# Fitting a minibinder to a basic face of IlvM

A surface crowded with arginine poses an awkward chemical problem. Its side chains are long, mobile and well hydrated, and a binder has to repay the cost of holding them still and displacing their water. Our target, IlvM from Gammaproteobacteria, presents such a surface to a helical minibinder of 91 residues. All structures and outcomes here are computed rather than measured, and real binding may differ.

Target sequence: MQTYQFTLDVNQRPETLERILRVIRHRGFYVVAMNMTAQGEQANIDFTVKSDRAFALLTNQLSKVYDVLAIHQVRA

Starting binder: SKKEKAKAREKAIKKAIKDIKALKKEFDKAVKNGEATLEVLKEIKDKFYAISEKYQDAIGNLPNKESEAEKKLFALLDELMAEIKKAEAAQ

The two are predicted to dock like this:
Amino acid sequence: MQTYQFTLDVNQRPETLERILRVIRHRGFYVVAMNMTAQGEQANIDFTVKSDRAFALLTNQLSKVYDVLAIHQVRA
Amino acid sequence: SKKEKAKAREKAIKKAIKDIKALKKEFDKAVKNGEATLEVLKEIKDKFYAISEKYQDAIGNLPNKESEAEKKLFALLDELMAEIKKAEAAQ
């Protein structure tokens, strides 16, 4: 099982975080840490997740979420 | 058109519901028959993820309001995965 760190820039709507969390769990990833910083109508969300599955499976799906503006993978 | 894309999305969501319900029947049968080993549960999870990937444009792309079909699909996905995880913990 591997750990992945990434950051999302999002349009912040009431359902945005819920939709992102739903994608993460439905792709077989587990959130181990999260930090969200709101910046007006946008937010930056730091995620640490773990999974046995390839990270691209998550990022490919996250890129399709309407309010996800950018995905940045953080390398150690 | 916008209407045609919405109808195609709704149709795909309904197909995903059908596929998830069939997978739940497979899971329930394995549990009932005492056959829900870690290996079988992994195979069922792989099918779960394959369904999610097959319908990824419909499942993960929620631009506006969720339809009733979308709400039903997401409830089924959450319920089945929770049941699978519970069965894994019992092994």
């Amino acid at each position: 099982m591997q750990t992945y760190q990434f950051t999302l820039d999002v349009n912040q709507r009431p359902e945005t975080l819920e939709r992102i969390l739903r994608v993460i769990r439905h792709r077989g990833f587990y959130v181990v840490a999260m930090n969200m910083t709101a910046q007006g109508e946008q937010a930056n969300i730091d995620f640490t997740v773990k999974s046995d599955r390839a990270f691209a499976l998550l990022t490919n799906q996250l890129s399709k979420v309407y309010d996800v503006l950018a995905i940045h993978q953080v390398r150690a | 058109s916008k209407k045609e894309k919405a109808k195609a999305r709704e149709k795909a969501i309904k197909k995903a519901i059908k596929d998830i319900k069939a997978l739940k029947k497979e899971f329930d049968k394995a549990v009932k028959n005492g056959e829900a080993t870690l290996e079988v549960l992994k195979e069922i999870k792989d099918k779960f993820y394959a369904i999610s990937e097959k319908y990824q444009d419909a499942i993960g792309n929620l631009p506006n309001k969720e339809s009733e079909a979308e709400k039903k699909l997401f409830a089924l996905l959450d319920e089945l995965m929770a049941e699978i995880k519970k069965a894994e913990a019992a092994q």

Each variant is made from the working design, the best so far, and compared with it.

## The loop and the helices on either side

The first mutation, E66→L, changes a binder loop glutamate that forms a salt bridge with target R22. Here the swap is predicted to keep binding steady. The leucine only grazes target E18, R19 and R22, but new helix 2 contacts with target R27 and Q61 may offset the lost bridge. The starting binder remains the working design.

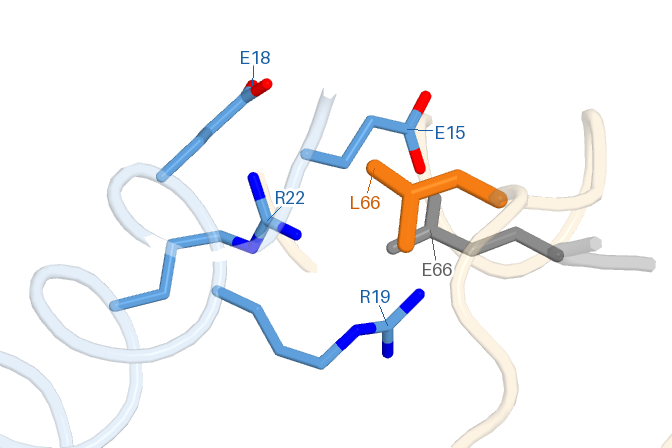
E66→L near target E15, E18, R19 and R22, with the old side chain gray, the new one orange and target residues blue. Each close-up shows one of several predicted models, with close polar atoms joined by dashes; the text follows the consensus of the predictions, so the two can differ.

Y49→A trims a helix 2 tyrosine that lies against target R27, G28 and R53. One would expect this variant to bind more weakly than the working design. It has no reliable placement on the target, probably because a methyl group cannot cover the surface that the ring does.

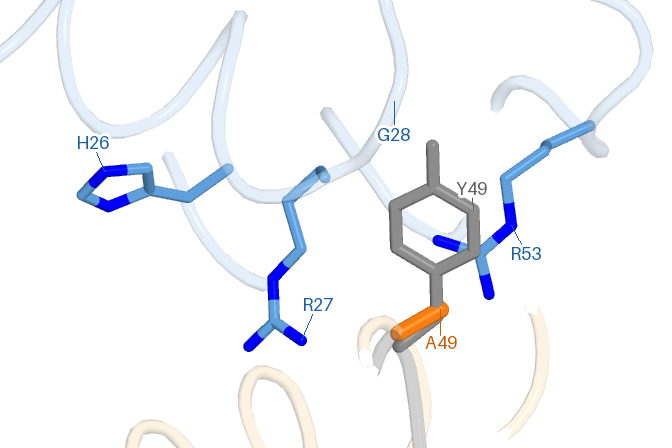
Y49→A laid onto the earlier pose, with target H26, R27, G28 and R53.

On helix 3, D78→S replaces an aspartate that pairs with target R25 and hydrogen-bonds to target H26. Predicted binding deteriorates, and the docking becomes uncertain. Serine can still hydrogen-bond, which suggests that the missing charge matters.

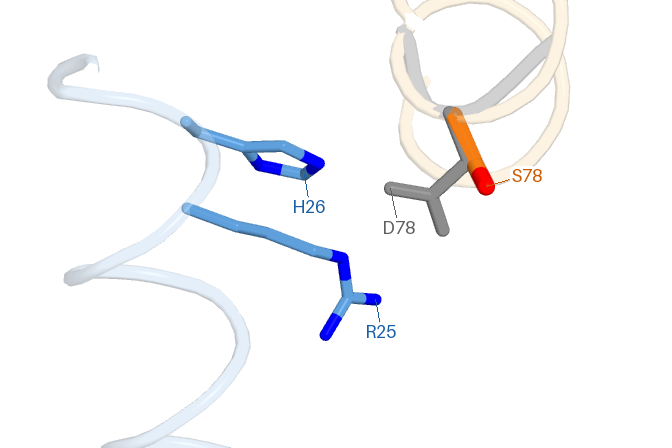
D78→S laid onto the earlier pose, with target R25 and H26.

Next door, binder L77 rests on target H26. What is modeled in this case is L77→F, and it appears to leave binding unaffected. The ring meets the same histidine, apparently doing the leucine's job, while binder N64 gains a hydrogen bond to target R13. The leucine stays.

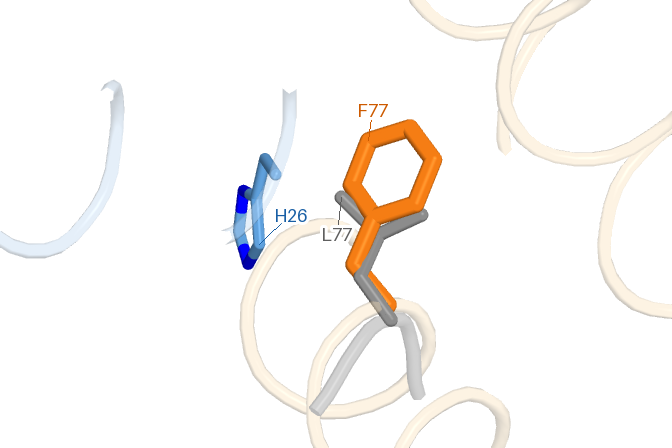
L77→F beside target H26.

Y49→L + E53→R + D57→L alters three helix 2 residues: the ring over target R27, G28 and R53, and the acids paired with target R53 and K64, respectively. Against the target, this makes for a worse binder in the prediction, with no dependable pose. Putting arginine opposite arginine could be repulsive, but that cannot be separated from the other two changes.

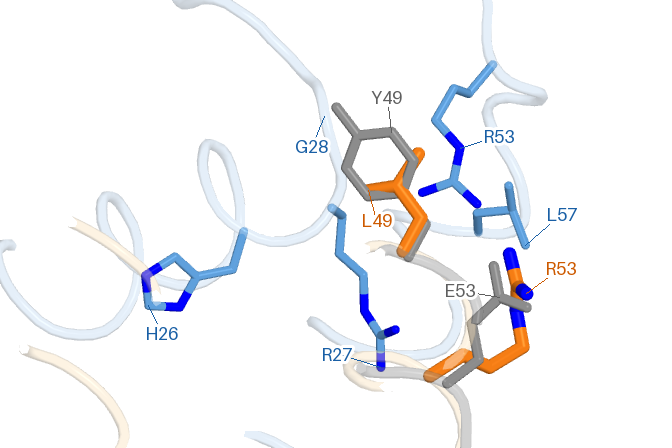
Y49→L and E53→R laid onto the earlier pose, with target H26, R27, G28, R53 and L57.

## Around target R25, H26 and R27

D78→F puts an aromatic ring where the aspartate meets target R25 and H26. This variant's computed affinity probably sinks below that of the working design. No clear binding mode emerges, plausibly because phenylalanine supplies neither the charge nor the hydrogen bond.

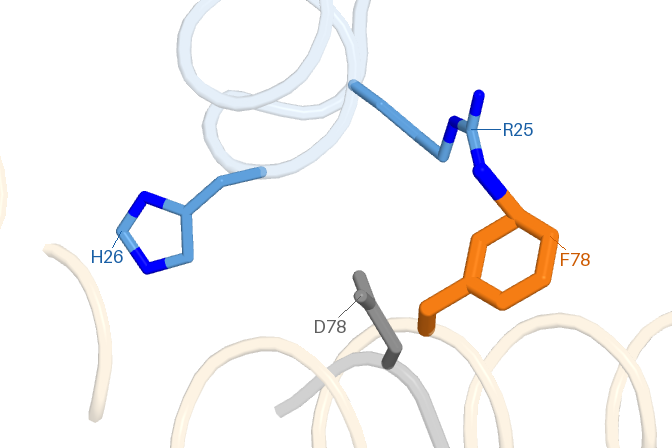
D78→F beside target R25 and H26.

In F48→Y + Y49→E + L62→F, the original binder residues respectively brush target H26, cover the target's R27, G28 and R53 patch, and lean on target R19. Here the combination lowers predicted binding and leaves the pose unresolved. Losing the ring at 49 is a reasonable suspect, even with an acid offered to the arginines, but no single mutation is isolated.

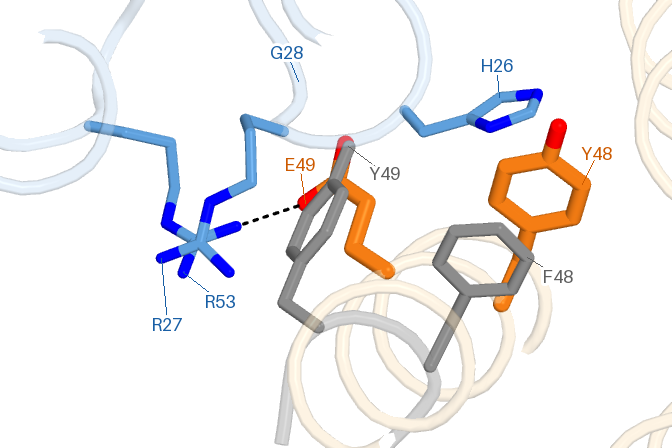
Y49→E and F48→Y with target H26, R27, G28 and R53.

E53→Q + Q56→R + L77→V changes the binder's salt-bridge partner for target R53, a glutamine linked to target Q61 by a backbone hydrogen bond, and the leucine on target H26. One would expect weaker binding from this variant. Its placement is unreliable, and the added net positive charge may sit poorly against so basic a surface.

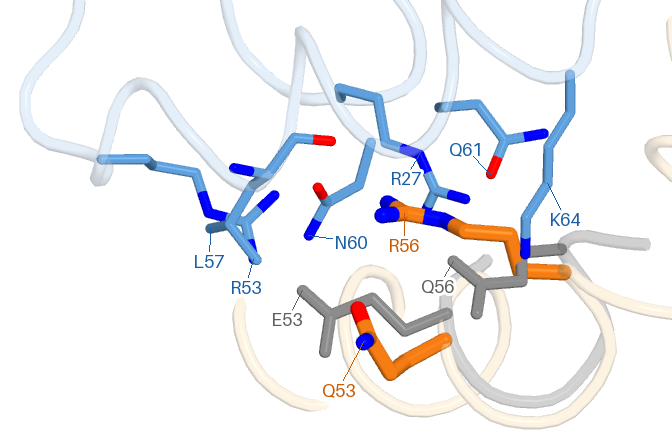
Q56→R and E53→Q laid onto the earlier pose, with target R27, R53, L57, N60, Q61 and K64.

D78→R reverses the charge of the residue that engages target R25 and H26. Modeled binding deteriorates versus the working design, again without a trustworthy pose. Small polar, aromatic and basic replacements have now all fared worse, so the simplest inference is that the carboxylate itself is useful.

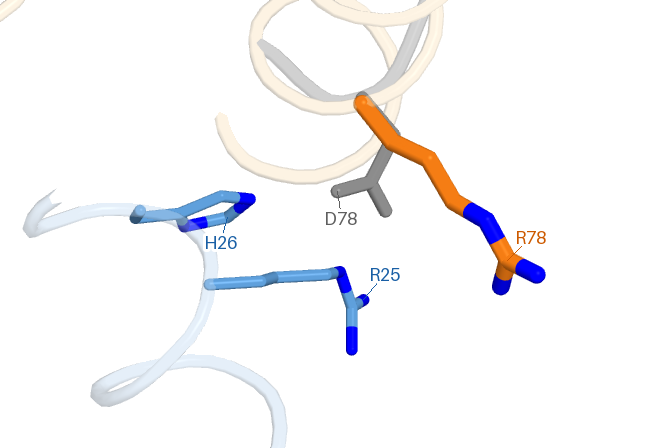
D78→R laid onto the earlier pose, with target R25 and H26.

Y49→R + L62→F + N64→R replaces the tyrosine over target R27, G28 and R53, the loop leucine on target R19, and an asparagine that skims target E15 and R19. As modeled, the set appears to impair binding. With no settled pose, we can only suppose that the lost ring or the added positive charges contribute.

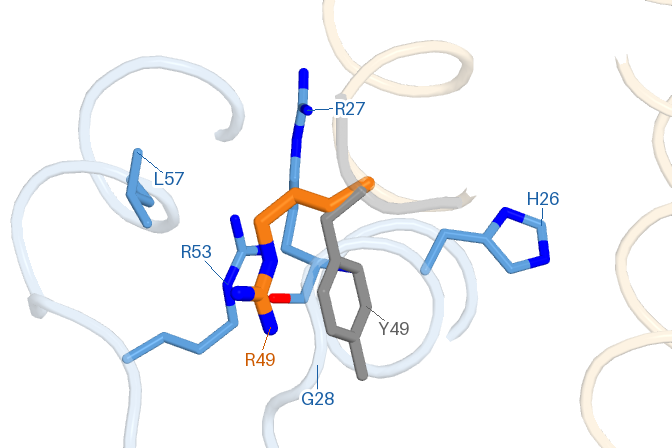
Y49→R laid onto the earlier pose, with target H26, R27, G28, R53 and L57.

L77→N exchanges the leucine on target H26 for an amide of similar size. This makes for a worse predicted binder, one that cannot be placed with confidence. An amide may be costly to shield from water here, or asparagine may unsettle the helix.

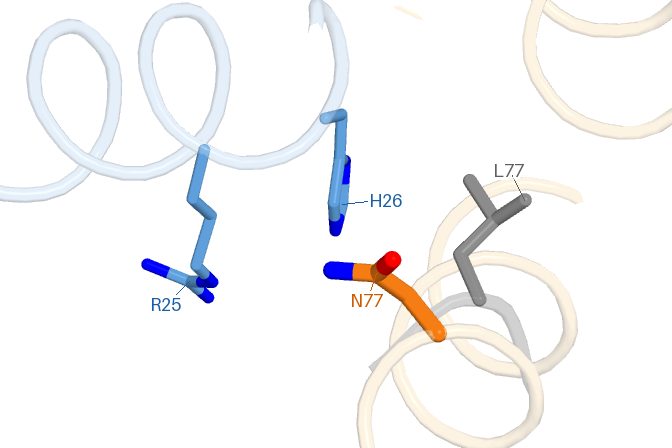
L77→N laid onto the earlier pose, with target R25 and H26.

L77→S puts a smaller polar group at the same contact with target H26. The variant's predicted affinity probably stays level with the working design. Serine hardly reaches the histidine, while binder Q56 gains a hydrogen bond to target R27. Hydrophobic bulk at 77 therefore seems dispensable, and the contacts do not explain why serine is tolerated when asparagine is not.

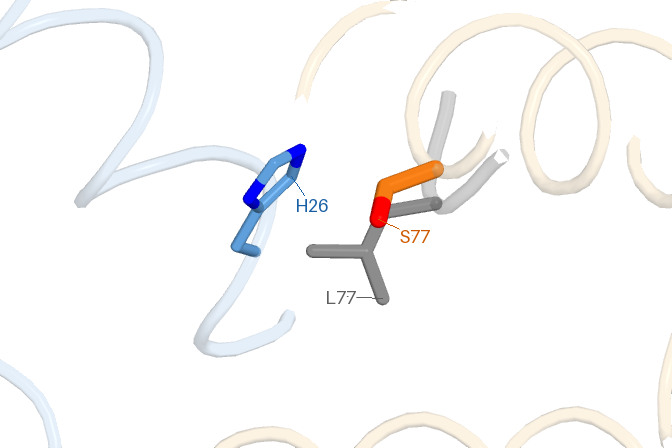
L77→S beside target H26.

Y49→F removes only the hydroxyl from the ring on target R27, G28 and R53. Here computed binding holds steady. Phenylalanine keeps those contacts and adds target H26, although binder L62 comes off target R19. Taken with the alanine variant, this points to the ring as the useful part. The working design is still the starting sequence.

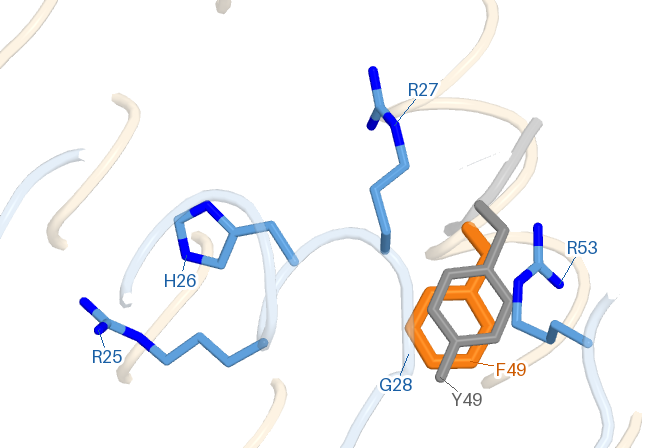
Y49→F with target R25, H26, R27, G28 and R53.

## The loop and helix 3 opposite target R19 and R22

N61→D + N64→V + F74→D changes two loop asparagines and a helix 3 phenylalanine. Binder N61 lightly touches target Q61 and K64, binder N64 skims target E15 and R19, and binder F74 lies against target R22. One would expect this variant to bind more tightly, and it becomes the working design.

The pose shifts. Binder D74 forms salt bridges with target R22 and R25 and a hydrogen bond with target H26. In the loop, V64 settles against target R19, and D61 only grazes target K64 and Y66. Binder Y49, E53 and Q56 gain packing against target H26, R27 and V23, respectively. In exchange, the binder gives up E53's bridge to target R53, L62's contact with target R19 and D78's hydrogen bond to target H26. A carboxylate shared between arginines is an attractive explanation, but the credit belongs to the three mutations together.

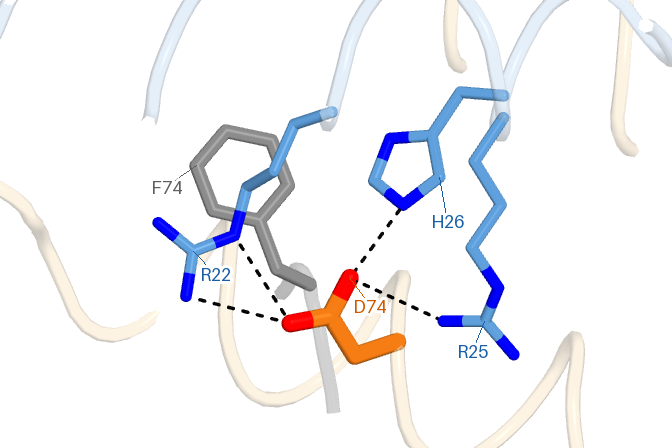
F74→D with target R22, R25 and H26, the old binder laid onto the new pose.

## The turn out of helix 2

G60→L adds a side chain at the end of helix 2, where the glycine makes a backbone-to-backbone hydrogen bond with target Y66. Predicted binding improves greatly over the working design, and the mutation is carried forward.

The leucine keeps that bond, adds a backbone hydrogen bond with target R19, and nestles among target R19, V23, K64 and V65. Those valines, with the hydrocarbon stems of the arginine and lysine, likely form a nonpolar hollow that glycine leaves empty. Binder D61 also gains a main-chain hydrogen bond with target K64, and binder E70 a salt bridge with target R22. Binder Q56 trades its packing on target V23 and Q61 for a hydrogen bond to that glutamine, while binder D57 loses its own.

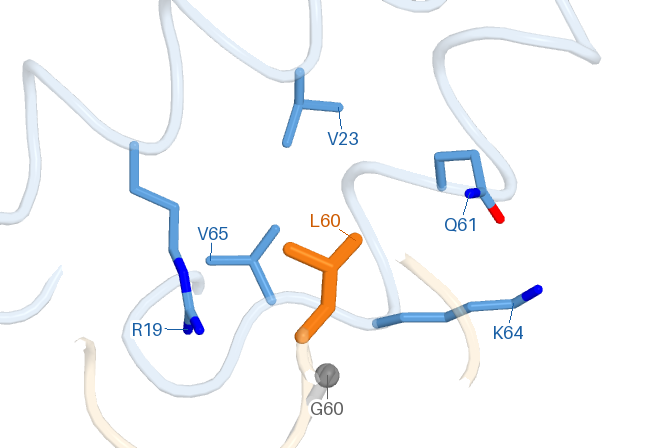
G60→L with target R19, V23, Q61, K64 and V65.

D61→P changes the adjacent loop residue, whose backbone now bonds to that of target K64. In the model, the proline appears to enhance binding, and it joins the working design.

The contacts do not explain the gain. Proline loses the hydrogen bond and just brushes target K64 and Y66. Binder V64 comes off target E15 and R19, binder E70 loses its bridge to target R22, and binder E66 ends up near the like-charged target E18. Proline restricts the backbone, so it may hold the loop in a shape suited to binding.

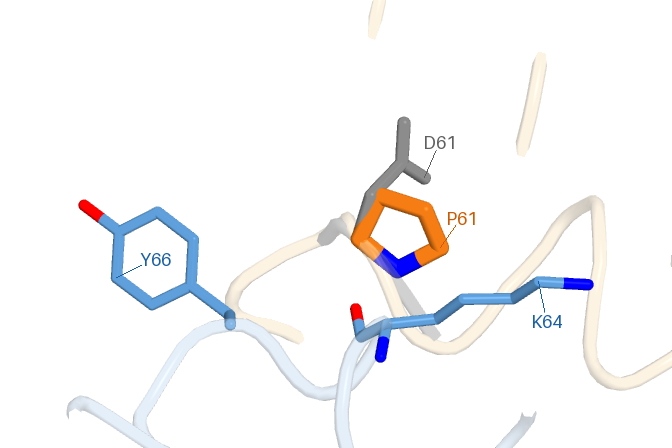
D61→P beside target K64 and Y66.

P61→W replaces that proline, in glancing contact with target K64 and Y66, with a large indole. Against the target, this makes for a far worse binder in the prediction, so proline stays. Tryptophan scarcely reaches target R19. Binder S52 gains a hydrogen bond to target R27 and binder E66 moves clear of target E18, but neither compensates. The loop may have lost its restraint while acquiring bulk that finds little to lie against.

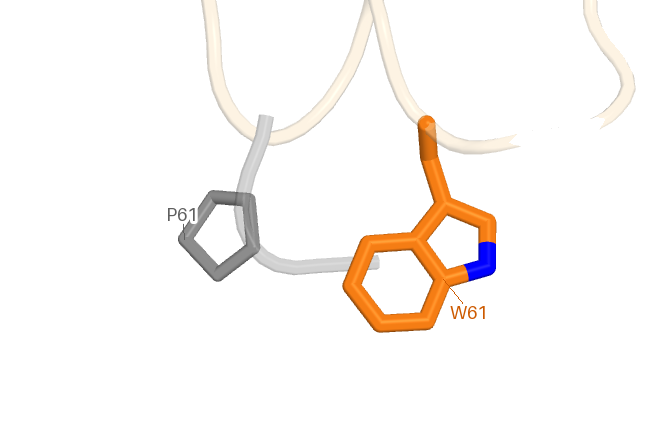
P61→W, the old binder laid onto the new pose, with no target residue close enough to draw.

## The whole interface

The best design carries G60→L + N61→P + N64→V + F74→D. It is predicted to bind far better than the start, and its interface is modeled with confidence.

Final binder: SKKEKAKAREKAIKKAIKDIKALKKEFDKAVKNGEATLEVLKEIKDKFYAISEKYQDAILPLPVKESEAEKKLDALLDELMAEIKKAEAAQ

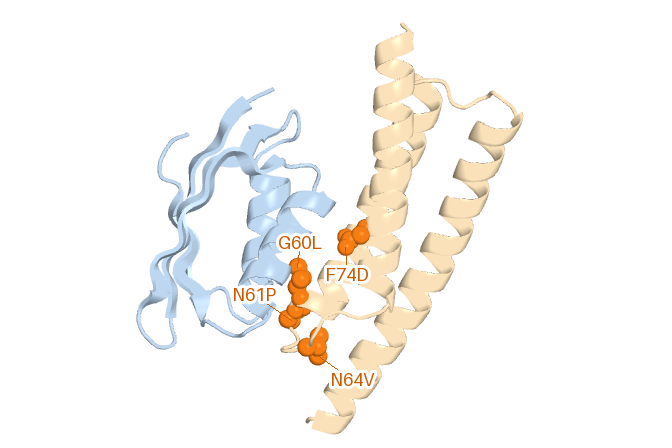
The final complex, with the target pale blue, the binder pale orange and side chains that differ from the start as orange spheres.

The predictions favor a nonpolar anchor at binder position 60, where leucine lies among target R19, V23, K64 and V65 and gives the clearest gain from a single mutation. They also favor an aromatic ring at binder 49, either tyrosine or phenylalanine, over target H26, R27, G28 and R53. Proline is the preferred residue tried at binder 61, perhaps for its shape.

Around these anchors, the favored design sets acids against the target's bases. Binder D78 pairs with target R25, and binder D74, though never tested alone, engages target R22, R25 and H26. Binder E53, D57 and E66 pair with target R27, K64 and R22, respectively, although E66 is replaceable in the starting design. There, binder 77 also accepts leucine, phenylalanine or serine.

The predictions argue against losing the ring at binder 49 or the acid at 78, and against asparagine at 77 or tryptophan at 61. They also discourage added positive charge: every variant that introduces an arginine is predicted to bind more weakly, though only D78→R does so without accompanying mutations.